# Reading the interface between a minibinder and a bacterial DUF6630 protein

The target is a bacterial DUF6630 domain-containing protein: MTDYTAWERLCTLIDDDPEIWPSVQQALEGDSRDEDEDIDKGKDQSGDDRDESGVEEDDGADEAWGALIDALDDCGALAYLHAEDTGMELADALAGVPRIVRLGLDTDEVGDVDGDVPTAAATADALLAPAGLALVFLEEDSDAHPLVVVPRESVTEIVDTAAALGFVARQLP

The starting design is an 80-residue minibinder: SFERALEAFLRSPEFRELRRRFEEVVEAFEREGPSREVLRQFLQFQAWMQLNIERAERELFKATPEYRRYREIREAFRRR

Predicted complex (target, then binder):
């Protein structure tokens, strides 16, 4: 069973852009219906093959998670780092995030960290703490590091809500 | 209506400035590809847009050819 309330809550916990949830919702609903394939083809299902394995949320959930990451990227809230990136790339990516920009926060200290993204993310998180913000990692099935800047008081609920949906959000050390 | 709002936005000083700034990013991207320096310029444009273009107008921007190019460039950086 798809928990639309939990998905919507997760979207709003992470960022206040009102277009994120609609994008995620479309992925949840489109997967359950597949509009491009099913428009009036009408015959390739004997209507009961949906009952066989029972649930569609696995298919829709993966697409919804991807849609969440894509929507955050579309509105600029996502700092997307590759496995080989370092603090310099992290500092550059964070400099464009709206919450960082609005604070006028200087991310040069993050760029000075020797090490990989998880190492530099600890410095970034510490830099955000006085402003009541935190850095949260949204895990994909990849070596990449999709990161978001969220209210610090929301981290626990973000982590728990993602876990309830079958995904990993976590604050890096 | 949406189409009237879009036409007004396309004639606005806000869109003219957005387009001017974005064209500089496109030129850099066409010259250098998804380099670190072009990424920096792209992120500066993104930040400028968030601060200077109202949310309703950013939604109108999504209906423009410039936005399609914006998405292509963003995707190139995610895949580099």

The site is strongly acidic. One target helix presents Asp70, Asp73 and Asp74, and a nearby loop carries His82, Glu84 and Asp85. A further helical stretch sets Glu89 and Asp92 beside the small residues Ala93, Ala95 and Gly96. The binder meets this surface mainly through helices 3 and 5, both bearing arginines. All structures and binding outcomes here come from computation, not experiment.

## 1. R55Y and R80S

With R55Y and R80S, the candidate is predicted to bind far worse than the starting design, our current lead. Binder Arg55 forms salt bridges with target Asp16 and Asp17, while binder Arg80 pairs with target Asp85 and hydrogen-bonds to His82. Neither replacement is charged, but the model finds no reliable placement for the candidate, so its new contacts are unknown.

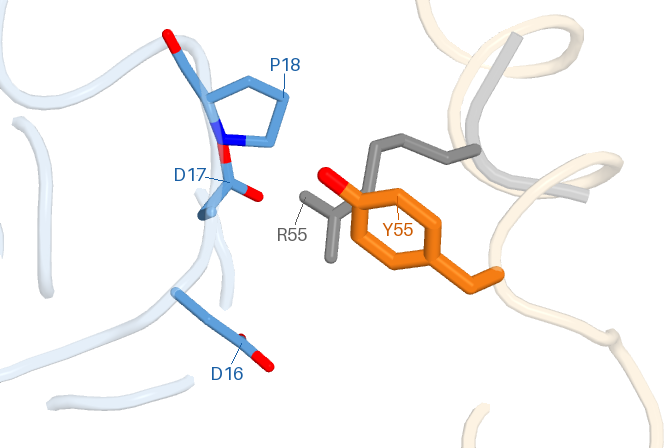
R55Y beside target Asp16, Asp17 and Pro18, with the old side chain gray, the new one orange and target residues blue. The close-ups each come from a single predicted structure, whose polar contacts are dashed; some don't hold up in repeat predictions, and the text doesn't count them.

## 2. A47G and R71I

Predicted affinity is much lower after A47G and R71I. Binder Ala47 only grazes target Gly96 and Val101, and binder Arg71 just reaches target Asp74. Such light contacts do not explain why no convincing complex emerges. Glycine may loosen helix 3, and losing a positive charge may weaken attraction to the site.

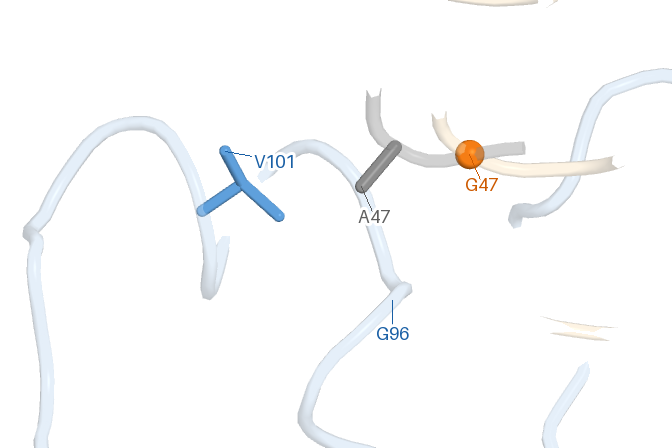
A47G near target Gly96 and Val101.

## 3. R74Y and R78H

Computed binding goes down sharply with R74Y and R78H. In the current lead, binder Arg74 bridges to target Asp73 and Asp74, and binder Arg78 to target Asp70, Asp73 and Glu140. Tyrosine and a mostly neutral histidine probably cannot balance this cluster of carboxylates, and the candidate's position becomes uncertain.

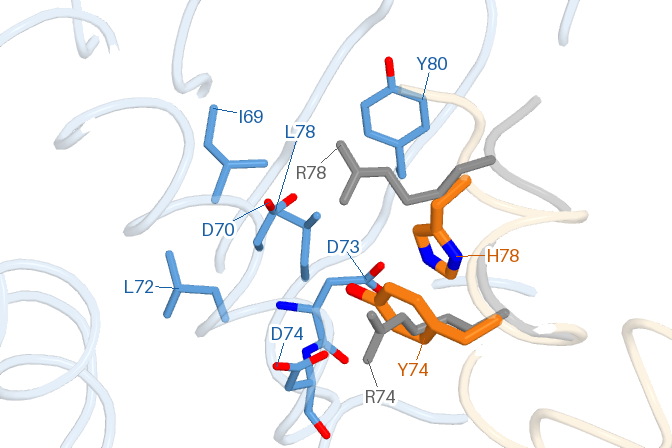
R78H and R74Y laid onto the earlier pose, near target Asp70, Asp73, Asp74 and Tyr80.

## 4. R78S and R80T

The pair R78S and R80T is computed to be highly unfavorable. Besides forming salt bridges, binder Arg78 rests against target Tyr80, and binder Arg80 against target His82. Short hydroxyl side chains give up both reach and charge, which may be why no dependable binding geometry appears.

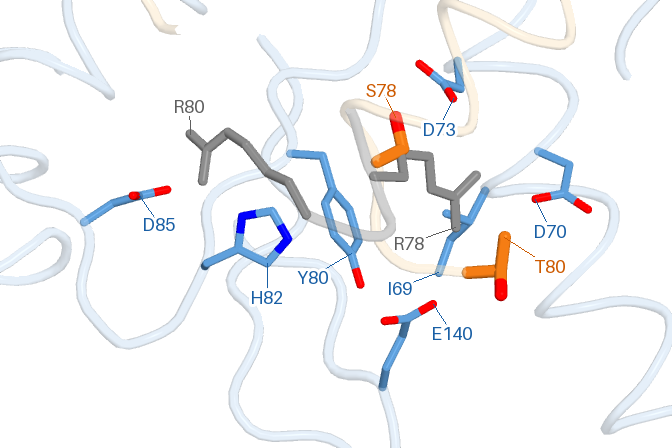
R78S and R80T laid onto the earlier pose, near target Asp70, Asp73, Tyr80, His82 and Asp85.

## 5. L43Q and R78Q

Together, L43Q and R78Q are predicted to diminish binding greatly. Binder Leu43 ordinarily lies against target Asp92, and glutamine makes this position polar. At binder position 78, glutamine can offer hydrogen bonds but no salt bridges. With both main helices altered and no trustworthy complex, the effects cannot be separated.

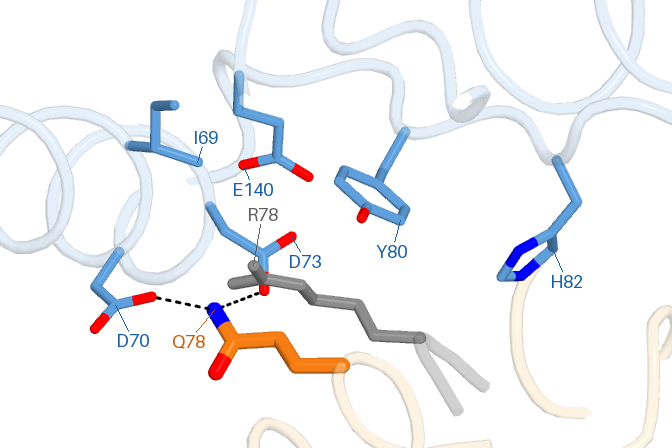
R78Q among target Asp70, Asp73, Tyr80, His82 and Glu140.

## 6. R55Q and R74V

A candidate carrying R55Q and R74V has much lower predicted affinity. It gives up charges facing target Asp16, Asp17, Asp73 and Asp74, and cannot be placed with confidence. Valine is also short and branches near the backbone, so it may suit helix 5 poorly.

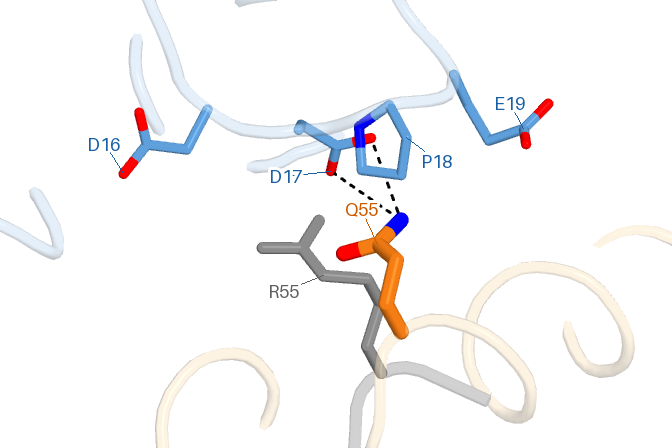
R55Q beside target Asp16, Asp17, Pro18 and Glu19.

## 7. R55L and R78K

After R55L and R78K, the design is predicted to bind far worse, leaving the starting sequence as the current lead. Lysine keeps the charge facing target Asp70 and Asp73, but lacks the broad guanidinium group that lets arginine engage several acceptors at once. That difference may matter, although binder Arg55 is lost too and there is no reliable structure to inspect.

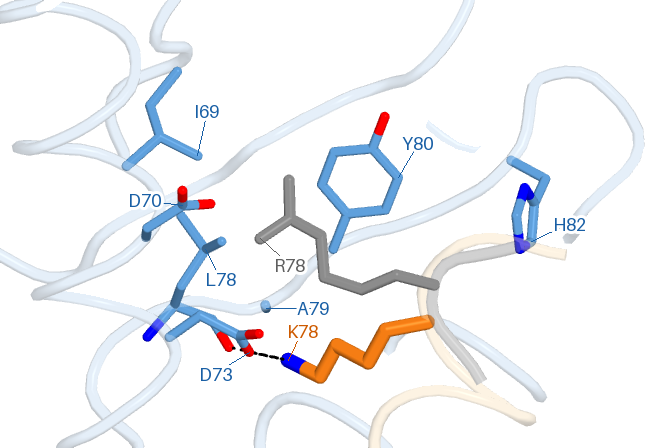
R78K near target Asp70, Asp73, Tyr80 and His82.

## 8. Q46R and R55M

With Q46R and R55M, the candidate is predicted to bind better and becomes the current lead, carrying both changes forward. Binder Gln46 simply rests on target Gly76. Arginine keeps that contact and adds a salt bridge to target Asp73 and a hydrogen bond to its backbone. Elsewhere, binder Tyr67 gains a hydrogen bond and packing with target Asp74, and binder Arg71 pairs with target Asp70.

Binder Met55 still touches target Pro18 but loses the salt bridges to Asp16 and Asp17, so these are dispensable in this setting. A plausible reading is that charge is worth more near target Asp73, though neither change is tested alone.

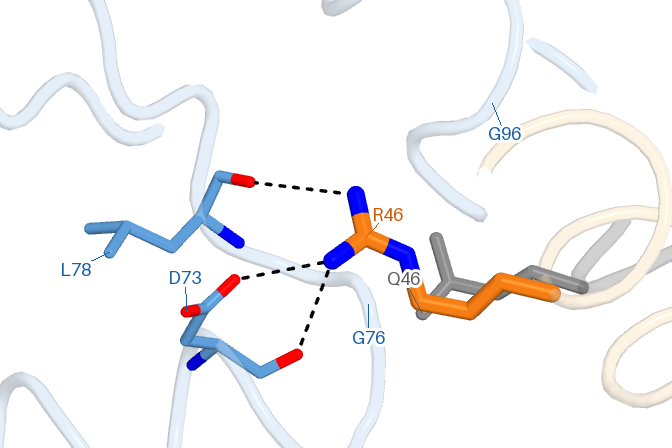
Q46R among target Asp73, Gly76, Leu78 and Gly96.

## 9. R40K and E75K

The changes R40K and E75K are computed to be unfavorable. Replacing binder Glu75 removes a like charge near target Asp70, but the lysine finds no lasting partner. Binder Lys40 touches target Asp92 without the salt bridge that arginine makes, and binder Arg71 loses its bridge to target Asp70. These losses appear to outweigh any relief from repulsion.

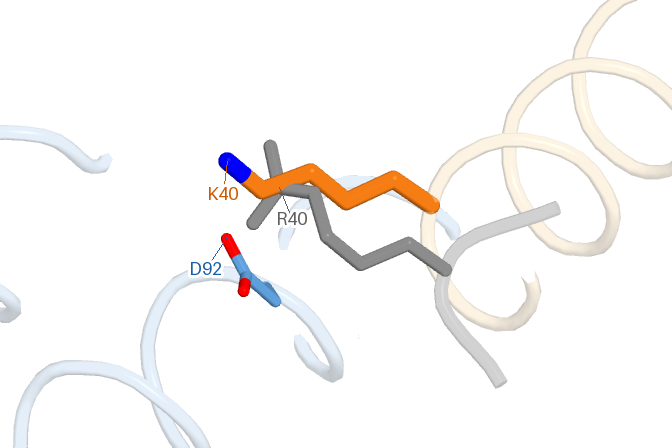
R40K beside target Asp92.

## 10. Y67K and F77E

Computed binding goes down steeply with Y67K and F77E. The first removes the binder tyrosine that hydrogen-bonds to and leans on target Asp74. The second replaces binder Phe77, which only brushes target His82, with a carboxylate that the acidic site may repel. The complex is too uncertain to show which matters more.

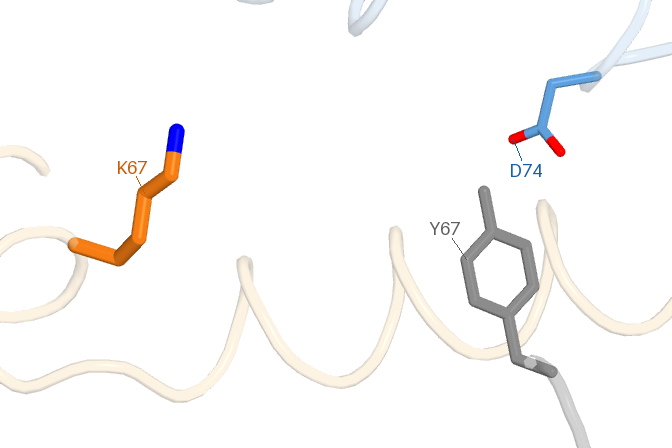
Y67K laid onto the earlier pose, beside target Asp74.

## 11. Y70F and R74K

Predicted affinity is lower with Y70F and R74K. Binder Tyr70 hydrogen-bonds to the backbone of target Asp74, whereas phenylalanine, lacking the hydroxyl, holds no steady contact. Binder Lys74 keeps salt bridges to target Asp73 and Asp74 but not arginine's link to Asp70. Binder Tyr67 also lets go of target Asp74. Even conservative changes can thin a polar network.

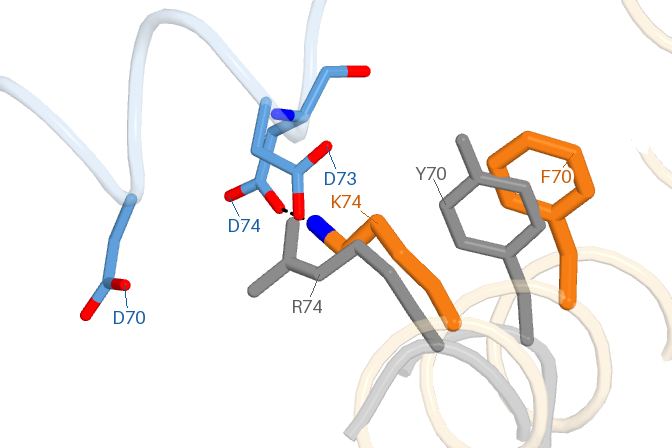
R74K and Y70F near target Asp70, Asp73 and Asp74.

## 12. E7R and L51K

Together, E7R and L51K are predicted to boost binding greatly, and both join the current lead. Local contacts do not explain the gain: binder position 7 has no persistent target contact before or after, and binder Lys51 lies against target Val101 as leucine did.

The binder does shift. Its Arg36 gains a hydrogen bond to the backbone of target Glu84, and its Arg36 and Leu39 settle against target Glu89. Binder Arg46 keeps its salt bridge to target Asp73, while its hydrogen bonding moves to the backbones of target Leu78 and Ala93. Both changes add positive charge, so general attraction to the acidic target may contribute, but neither can be credited alone.

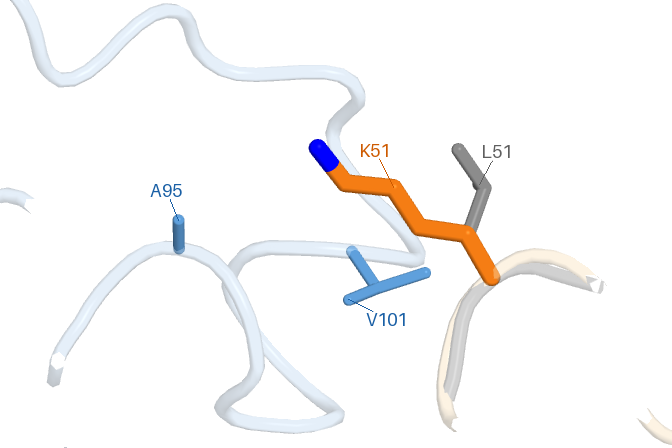
L51K near target Ala95 and Val101, with the old binder laid onto the new pose.

## 13. R46M and R78I

The candidate with R46M and R78I is predicted to bind much worse. Both binder arginines pair with target Asp73, and binder Arg78 also reaches target Asp70. Hydrophobic side chains cannot replace those salt bridges, a likely reason that no well-defined complex remains.

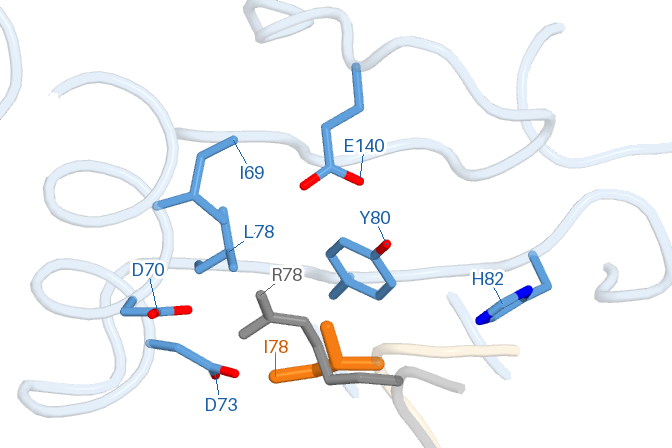
R78I laid onto the earlier pose, near target Asp70, Asp73, Tyr80 and His82.

## 14. L39Q and L43V

L39Q with L43V is computed to be strongly unfavorable. Binder Leu39 sits against target Glu89, but glutamine makes no lasting contact. Binder Leu43 covers target Asp92 and Ala93, while the shorter valine only skims the surface. Binder Arg36 and Arg40 lose contacts too, suggesting that the leucines help seat helix 3. Acidic residues have carbon stems, so nonpolar packing has a place even here.

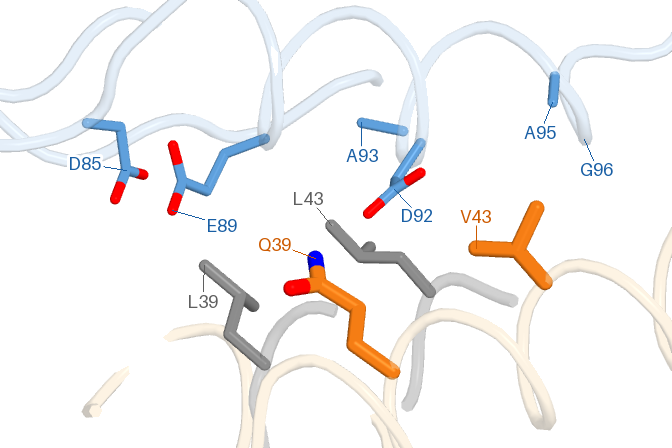
L43V and L39Q near target Glu89, Asp92, Ala93, Ala95 and Gly96.

## 15. R46G and R79E

Predicted affinity is far lower after R46G and R79E. Glycine removes the side chain linking the binder to target Asp73, Leu78 and Ala93, and may weaken the helix. Binder Arg79 has no regular partner, but reversing its charge could reduce overall attraction. The model cannot settle on a placement.

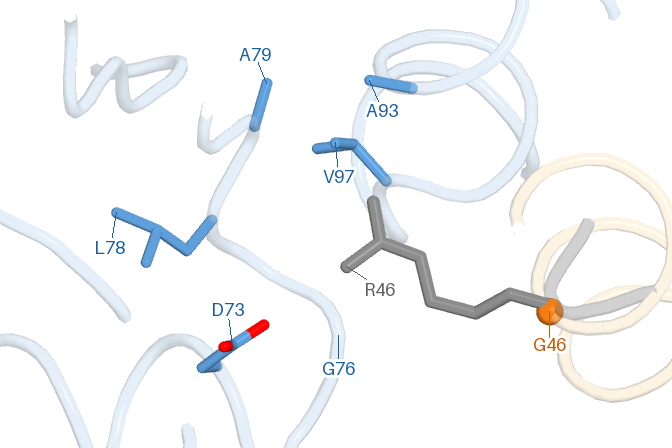
R46G laid onto the earlier pose, near target Asp73, Gly76, Leu78 and Ala93.

## 16. L39A and K62Y

The changes L39A and K62Y are predicted to diminish binding severely. Alanine is probably too short to reproduce the packing of binder Leu39 against target Glu89. Binder Lys62 makes only glancing contact with target Asp74, yet replacing it costs a positive charge. Without a credible complex, both explanations remain tentative.

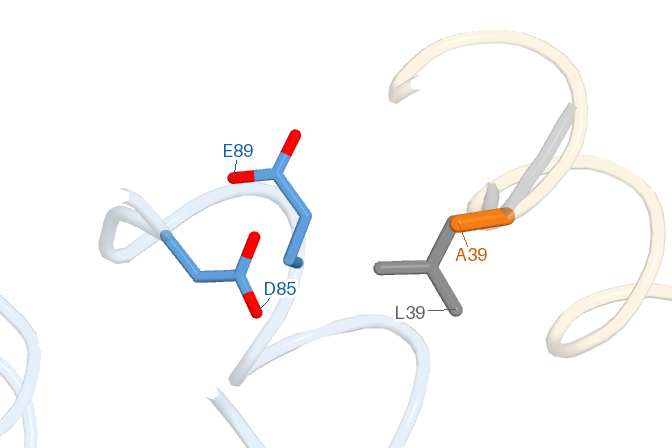
L39A laid onto the earlier pose, near target Asp85 and Glu89.

## 17. R40F and R71I

With R40F and R71I, computed binding goes down by a wide margin. In the current lead, binder Arg40 lies along target Met88 and Glu89 and pairs with Asp92, while binder Arg71 pairs with target Asp74. The replacements offer bulk without charge, which probably explains why the candidate finds no clear position.

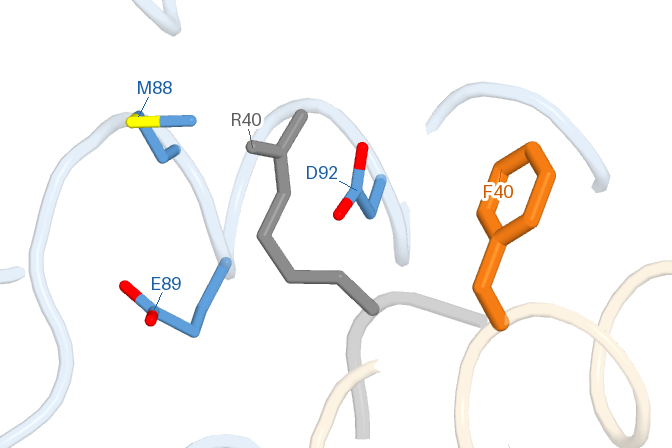
R40F among target Met88, Glu89 and Asp92.

## 18. L43Q and A63S

L43Q and A63S give a candidate predicted to bind far worse. Binder Gln43 hydrogen-bonds to the backbone of target Ala93 and touches Ala93 and Gly96, but loses leucine's packing against Asp92. The binder shifts, and its Arg36, Leu39 and Arg40 lose contacts with target Glu84, Glu89 and Met88, respectively. New contacts with target Asp92 apparently do not compensate. Binder position 63 has no stable target contact either way, making L43Q the likelier, though unproven, cause.

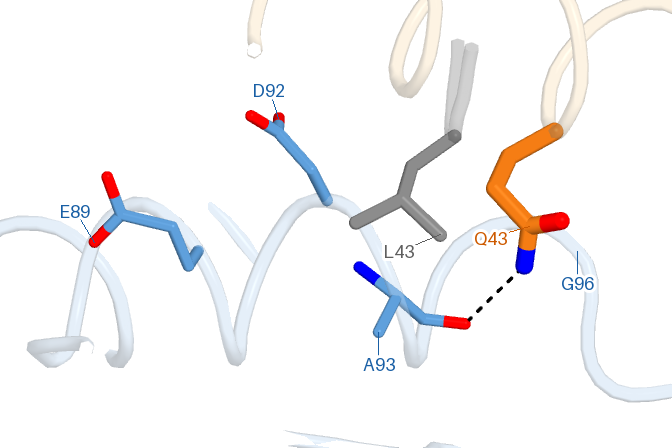
L43Q near target Glu89, Asp92, Ala93 and Gly96.

## What the target favors

The best design is candidate 12, which carries E7R, Q46R, L51K and R55M and is predicted to bind far better than the start.

Its sequence is: SFERALRAFLRSPEFRELRRRFEEVVEAFEREGPSREVLRQFLQFRAWMQKNIEMAERELFKATPEYRRYREIREAFRRR

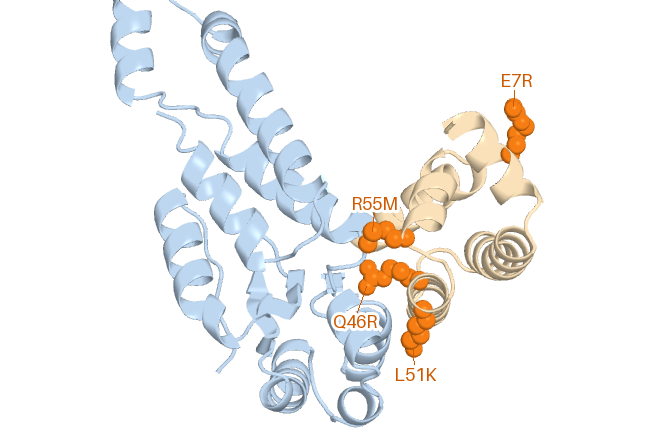
The final complex, with the target pale blue, the binder pale orange and side chains that differ from the start as orange spheres.

Because every candidate combines two changes, single-position preferences are inferences. The predictions favor a binder rich in arginine facing the target's carboxylates. Binder Arg46, Arg71, Arg74 and Arg78 serve the target's Asp70, Asp73 and Asp74 cluster. Binder Arg40 pairs with target Asp92, while binder Arg36 and Arg80 engage the target loop from His82 to Asp85.

They also favor leucine at binder positions 39 and 43, fitted against target Glu89, Asp92 and Ala93. Added positive charge at binder positions 7 and 51 is favorable as a pair, and position 55 can be neutral when Arg46 is present.

The predictions argue against neutralizing the central arginines, assuming that lysine can stand in for them, shortening the leucines or making them polar, putting glycine into helix 3, and adding acidic residues near the binder's C-terminus.